The target is a DUF5082 domain-containing protein: MTEKELLLRHSALIVKDLFKSLNTVVNKYYKFSDTSYKSEVGTSQYWKSVAGMEQMQLEIEQLLEQLKAMDEITNWNSKLHQDRYKFVEKYSEILTRYEEWEQW

The starting nanobody, numbered sequentially along its chain, is: QVQLVESGGGLVQAGGSLRLSCAASGISVRRNEMAWYRQDPGKQRALVARIDLQGRPKYDDSVKGRFTISRDNAKNTVHLQMNSLKPEDTAVYYCNAISIRGGTQYWGQGTQVTVSS

Predicted starting complex, target first:
């Protein structure tokens, strides 16, 4: 196996894990969102769920930064780029830096 | 600088309708929880209606079926449609936004609603 083939294989595994992590964090965001909706505003439970939503947004954007770096390393792989577009479009309402991610 | 500017209040006879509007700037109504509160003289502000980021509304029991909260993301505004108004609905109504970044609350200046019998 050539060095290039090993790099591509390693990169593909990293990208797969990043998308898996993205989906996990998105699920956590919506769980916090449901808790905030069910909670009375101003209660400890309400504010903790709002803080959880903010933390999940930050984690999503960190994972998107890592995907962007992998996209550059893999010479702008078209499948990765398409999967990123799909993610950004689907979850645009929870992204605080939507314009940046859309234009990647 | 976040600003919320309410409009649409006024005097109306019992049984009538009003539509309150809250124009937001410096904050997105799509990406934050938005709400309407009311304040009676000498009392704390009380929740009337709120709408979450997914567009799910929640109402105080006294207004269910009569009031509808909605948002217009394109115009960055939130509305409160107030139908079947009662004298008891007389209050100053405030627009509220809760930013999930830091949990910061923002308030408008309020708009007076007066319902005559």
């Amino acid at each position: 196996m050539t060095e290039k083939e090993l790099l591509l294989r390693h990169s593909a595994l990293i990208v797969k894990d990043l998308f898996k992590s993205l989906n996990t964090v998105v699920n956590k965001y919506y769980k916090f969102s449901d808790t905030s909706y069910k909670s009375e505003v101003g209660t400890s439970q309400y504010w903790k769920s709002v803080a959880g939503m903010e933390q999940m947004q930050l984690e999503i954007e960190q994972l998107l930064e890592q995907l962007k770096a992998m996209d550059e390393i893999t010479n702008w792989n078209s499948k990765l780029h398409q999967d990123r577009y799909k993610f950004v479009e689907k979850y645009s309402e929870i992204l605080t830096r939507y314009e940046e991610w859309e234009q990647w | 600088q976040v600003q919320l500017v309410e409009s649409g209040g006024g005097l109306v006879q019992a049984g009538g309708s009003l539509r309150l509007s809250c124009a937001a700037s410096g904050i997105s109504v799509r990406r934050n929880e938005m709400a309407w509160y009311r304040q009676d003289p000498g009392k704390q502000r009380a929740l009337v209606a709120r709408i979450d980021l997914q567009g799910r509304p929640k109402y105080d029991d006294s207004v269910k079926g009569r009031f509808t909260i909605s948002r217009d993301n394109a115009k960055n505004t939130v509305h409160l449609q107030m139908n079947s108004l009662k004298p008891e609905d007389t209050a100053v109504y405030y627009c509220n936004a809760i930013s999930i970044r830091g949990g910061t609350q923002y308030w408008g200046q309020g708009t007076q609603v007066t319902v005559s019998s």

Every structure here is predicted, and every verdict on binding is computed from those structures rather than measured.

The first design makes the nanobody edits E33F/G103Y, and predicted affinity decreases. In CDR1, E33 hydrogen-bonds to target Y46 and rests against it, whereas phenylalanine lies against target V50 and M53. In CDR3, the new tyrosine reaches target W47, V50 and A51 and hydrogen-bonds to target E54. These gains may not repay the loss at Y46 and some lost packing elsewhere, though we cannot separate the edits. We keep the starting design.

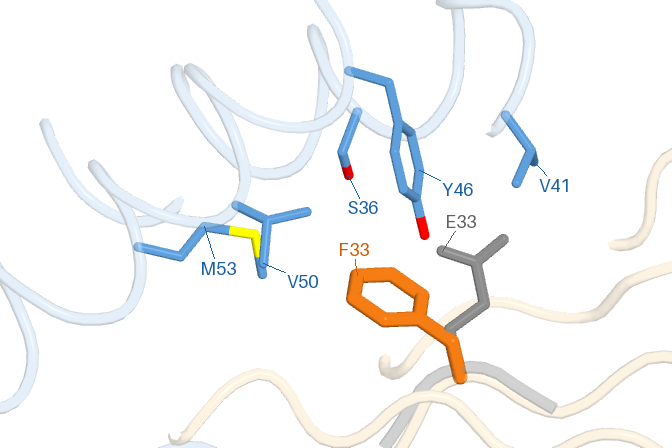
E33F is shown near target Y46, V50 and M53, with the old side chain gray, the new one orange and target residues blue. Only one of the repeated predictions is pictured each time, with dashes for its possible hydrogen bonds; the text counts only contacts that most of the models share.

With N32P, predicted affinity stays about the same. Neither asparagine nor proline makes a lasting contact from this CDR1 position, and although binder R30 comes away from target E93, that seems to cost little. The edit is not carried forward.

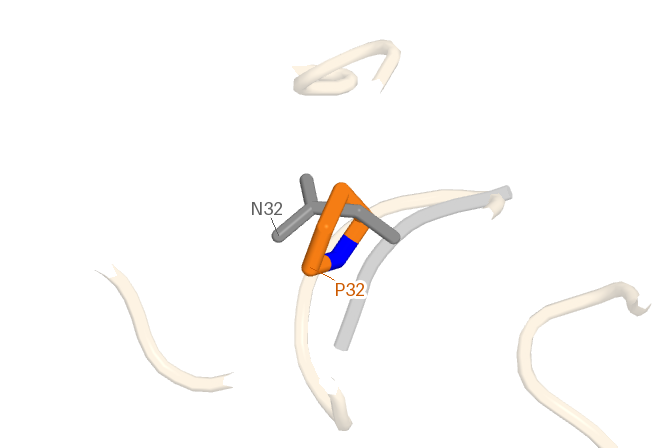
N32P is shown, with no target residue close enough to draw.

Next comes R50S/R56V, and predicted affinity falls sharply. Both arginines belong to CDR2. R50 hydrogen-bonds to the target backbone at S36, Y37 and S39, while R56 forms a salt bridge with target D34 and lies against Y37. Short, neutral side chains probably cannot replace these interactions, and the variant has no reliable placement on the target. Both arginines stay.

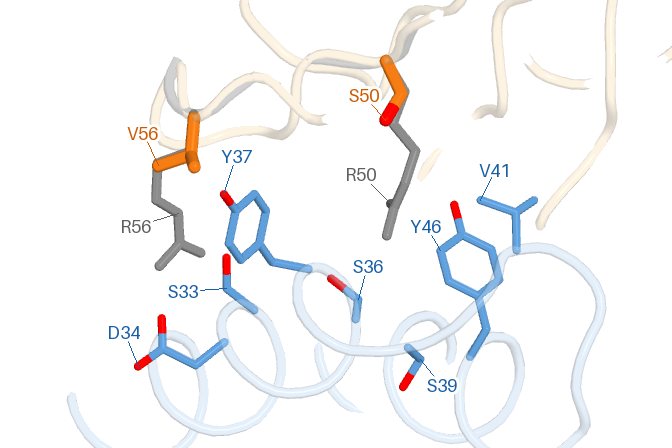
R50S/R56V is laid onto the earlier pose, near target D34, S36, Y37 and S39.

L53Y/R56I also brings a large decrease in predicted affinity. In CDR2, L53 originally touches target M53, and this design enlarges that side chain while removing the charge that pairs with target D34. The binding pose becomes uncertain, so we cannot read the new contacts or divide the blame. We discard the pair.

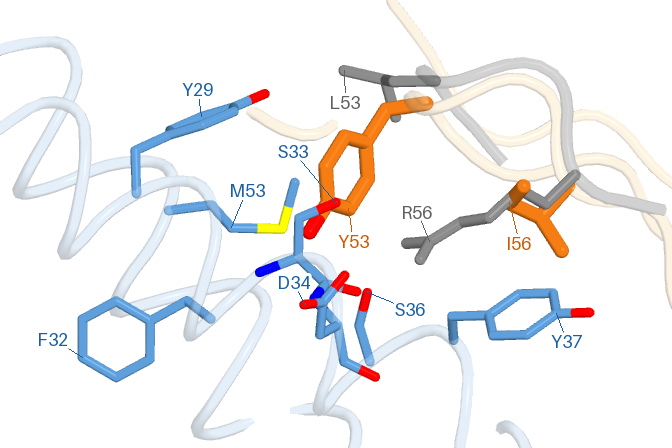
L53Y/R56I is overlaid on the earlier pose, beside target D34, Y37 and M53.

With R56Y alone, predicted affinity again drops steeply. No dependable pose emerges, but now a single edit is responsible. Tyrosine could in principle lie against target Y37, yet it cannot form a salt bridge with target D34, which suggests that arginine's charge and reach matter here. The starting nanobody remains the best design so far.

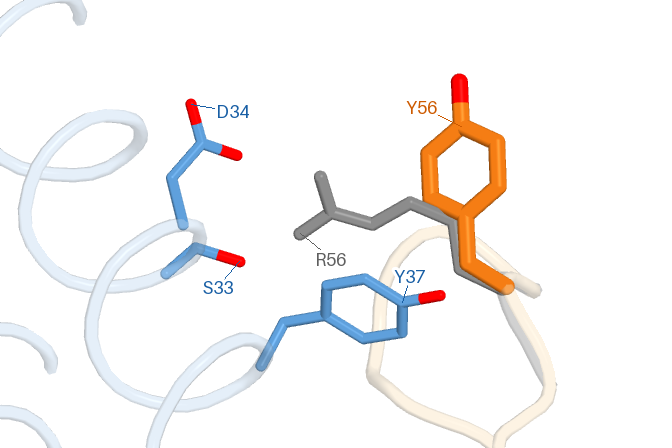
R56Y is placed on the earlier pose, with target S33, D34 and Y37.

R31T/G103S leaves predicted affinity essentially unchanged. In CDR1, threonine gives up the hydrogen bonds that R31 makes to the target backbone at S92 and L95, and binder R30 loses its bond to S92. In CDR3, serine settles against target W47, which glycine only grazes. The changes may cancel, or each may matter little. Neither is kept.

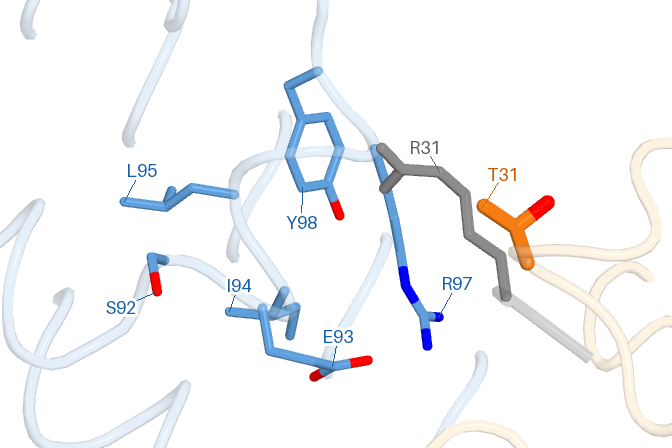
R31T is shown beside target S92, E93, I94 and L95.

For D52L, the decrease in predicted affinity is large. D52 sits in CDR2 against target Y37, and with leucine there the nanobody has no trustworthy pose. One possibility is that the aspartate's negative charge helps organize the nearby binder arginines, which leucine cannot do. We retain D52.

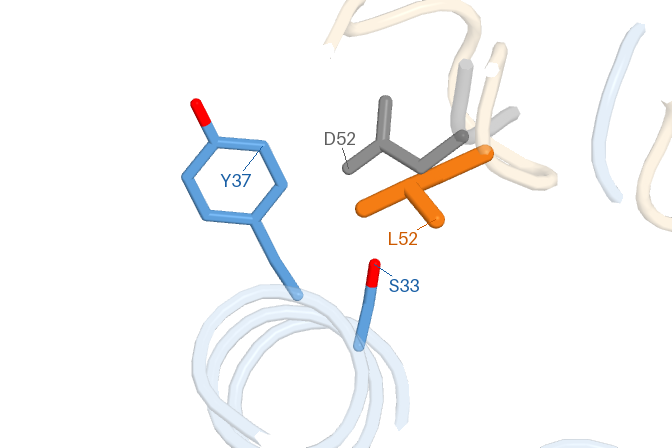
D52L is shown with target S33 and Y37.

Now take S28K, where predicted affinity increases. Serine at this CDR1 position has no persistent partner, while lysine just reaches target E99, and binder R30 slips off target E93. Attraction between opposite charges is a plausible explanation, although so light a contact is thin evidence. This becomes the best design so far, and we build on it.

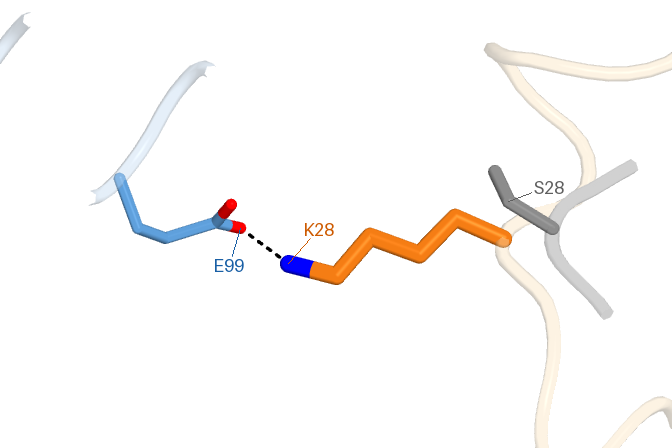
S28K is shown with target E99.

Adding Q54Y/R56N lowers predicted affinity greatly. In CDR2, Q54 normally rests on target Y30 and hydrogen-bonds to target S33, close to the salt bridge between binder R56 and target D34. The variant cannot be placed with confidence. Losing R56 could account for that, as it fits the earlier replacements, so the tyrosine's own effect is unknown. We drop both edits.

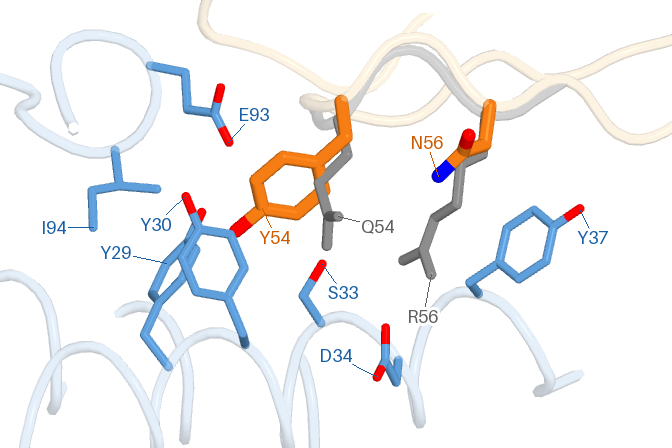
Q54Y/R56N is laid onto the earlier pose, near target Y30, S33, D34 and Y37.

With L53F, predicted affinity rises. In the best design so far, this CDR2 leucine only brushes target Y29, M53 and E93. Phenylalanine sits against target V50 and M53, and binder Q54 gains a hydrogen bond to target D34. The larger ring probably fills this hydrophobic patch better. L53F is carried forward with S28K.

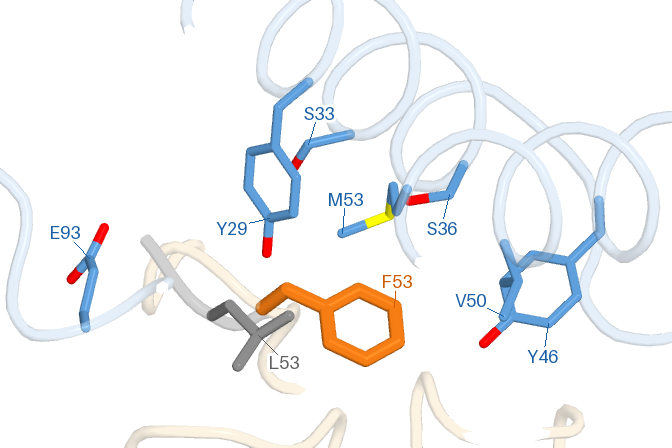
L53F is shown among target Y29, Y46, V50 and M53.

Q54V/T104K makes no appreciable difference to predicted affinity. Valine keeps the contact with target Y30 but gives up glutamine's hydrogen bonds to target S33 and D34, while binder R56 picks up a bond to the S33 backbone. Position 104 in CDR3 has no stable contact either way. The glutamine's bonds therefore look replaceable, but we do not adopt the pair.

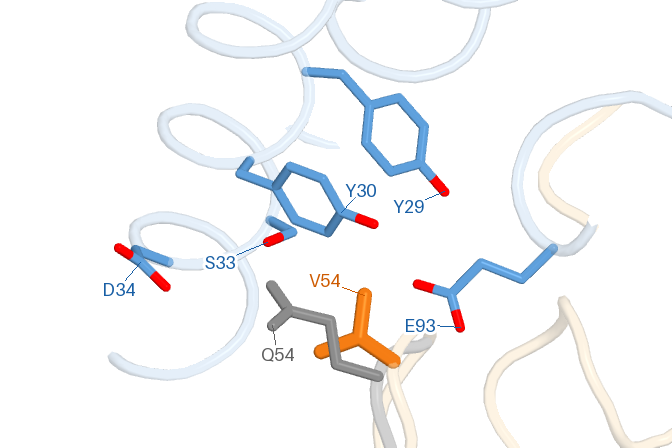
Q54V is shown near target Y29, Y30, S33 and D34.

The design with P57T/Q105E shows a decrease in predicted affinity. Position 57 in CDR2 bonds to target Y37 through its backbone, and threonine preserves that bond. In CDR3, Q105 lies against target W47, which glutamate hardly reaches, and binder R50 also loses its packing against Y37. A looser CDR2 or a charge beside the tryptophan could be responsible. Both edits are set aside.

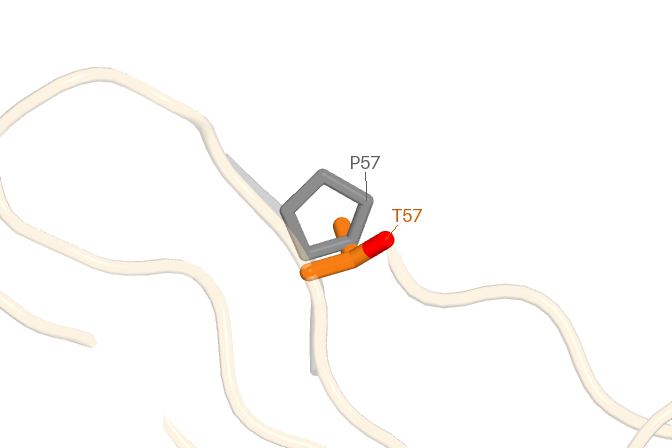
P57T is shown, with no target residue near enough to appear.

D52N swaps a carboxylate for an amide, and predicted affinity decreases sharply. Asparagine still touches target Y37, and the only loss we see is the bond from binder Q54 to target D34, which the Q54V/T104K design loses harmlessly. So the contacts do not explain the drop. Together with D52L, it suggests that the negative charge itself matters, and aspartate stays.

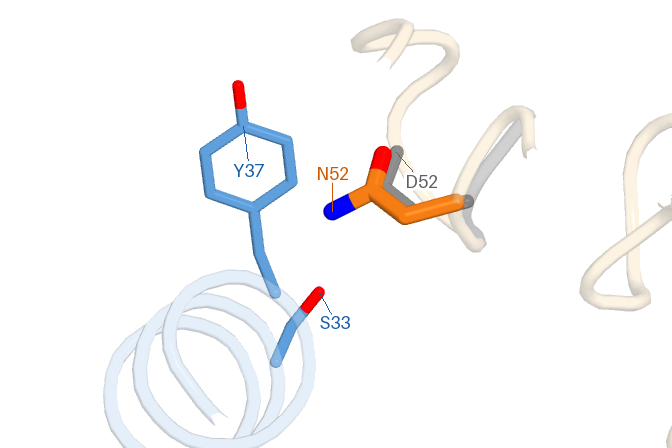
D52N is shown with target S33 and Y37.

Under F53I, predicted affinity goes down. Isoleucine touches target Y29 instead of target V50 and M53. Meanwhile, binder E33 gains a hydrogen bond to target S36, and binder R31 loses one to target S92. Since both leucine and isoleucine trail phenylalanine, the ring's size and shape seem to count beyond hydrophobicity alone. We keep F53.

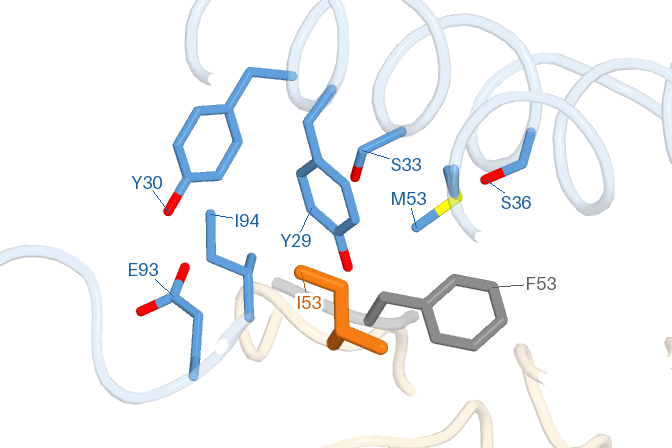
F53I is shown near target Y29, Y30 and M53.

R31S/Q54V produces an increase in predicted affinity. Where R31 bonds to the target backbone at S92 and L95, the small serine hydrogen-bonds along it from E93 to T96, and its own backbone pairs with that of E93. Valine trades glutamine's polar bonds for a hydrophobic seat among target Y29, Y30 and I94. Binder K28 now forms a salt bridge with target E99, and binder R30 meets target Y98.

Smaller side chains may let this stretch of the target fit closer. Q54V brings no gain when paired with T104K, which hints at a role for serine or the combination, but neither edit is tested alone. Both join the best design so far.

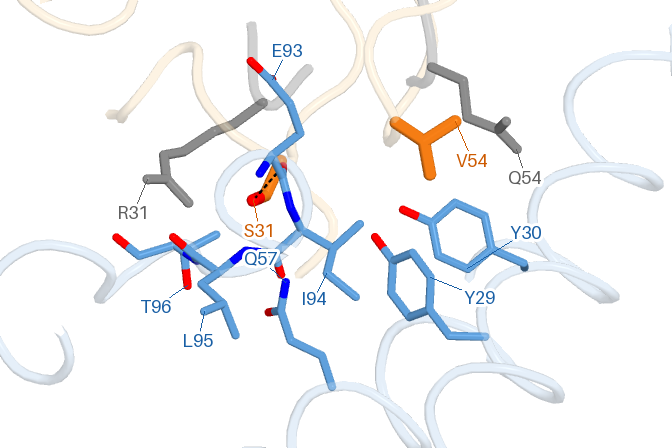
R31S/Q54V is shown with target Y29, Y30 and E93 through T96.

With F53M/P57I, predicted affinity falls a long way. The binder's new methionine still touches target V50 and M53 and adds a backbone hydrogen bond to target R97, while isoleucine keeps the backbone bond to target Y37. However, binder R30 loses its hold on target S92, E93 and Y98. Removing the ring or the rigid proline from CDR2 may shift how CDR1 sits, but we cannot tell which. Neither edit is kept.

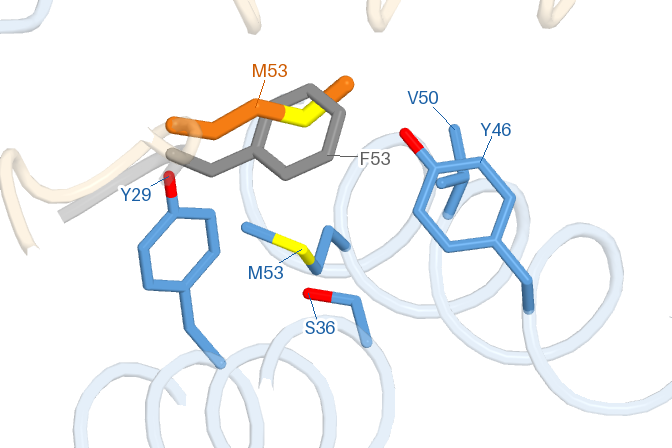
F53M is shown near target Y29, Y46, V50 and M53.

The best design overall carries S28K/R31S/L53F/Q54V, with a confidently modelled interface and far higher predicted affinity than the start. Its sequence is: QVQLVESGGGLVQAGGSLRLSCAASGIKVRSNEMAWYRQDPGKQRALVARIDFVGRPKYDDSVKGRFTISRDNAKNTVHLQMNSLKPEDTAVYYCNAISIRGGTQYWGQGTQVTVSS

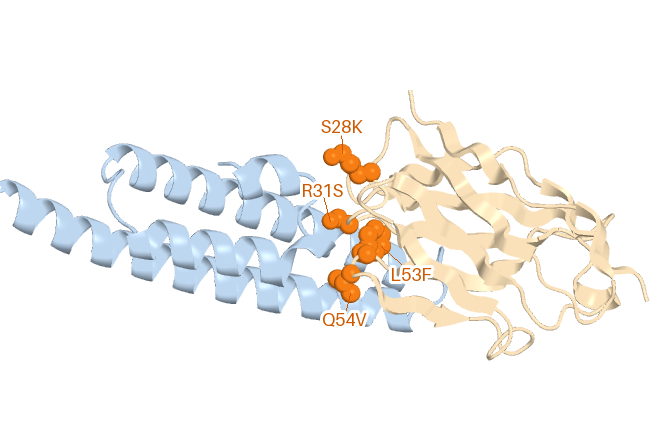
The whole final complex is shown with the target pale blue, the binder pale orange and the side chains that differ from the start as orange spheres.

So what does this target want from a binder? The predictions favor a charged CDR2 around target Y37, with R50 bonding to the target backbone, R56 pairing with target D34, and aspartate at 52. Beside that core, they favor phenylalanine at 53 against target V50 and M53. They also favor serine at 31 together with valine at 54, fitting against target E93 through T96 and the nearby tyrosines, and lysine at 28 facing target E99. In CDR3, the hydrophobic I98 and I100 cover target Y46, W47 and M53, and R101 pairs with target E61, though no edit tests these positions.

Above all, the predictions argue against replacing binder R56 or D52, even with something as similar as asparagine for aspartate, and against giving up the phenylalanine at 53. With less certainty, because the evidence comes from paired edits, they favor leaving binder E33, R50, P57 and Q105 as they are.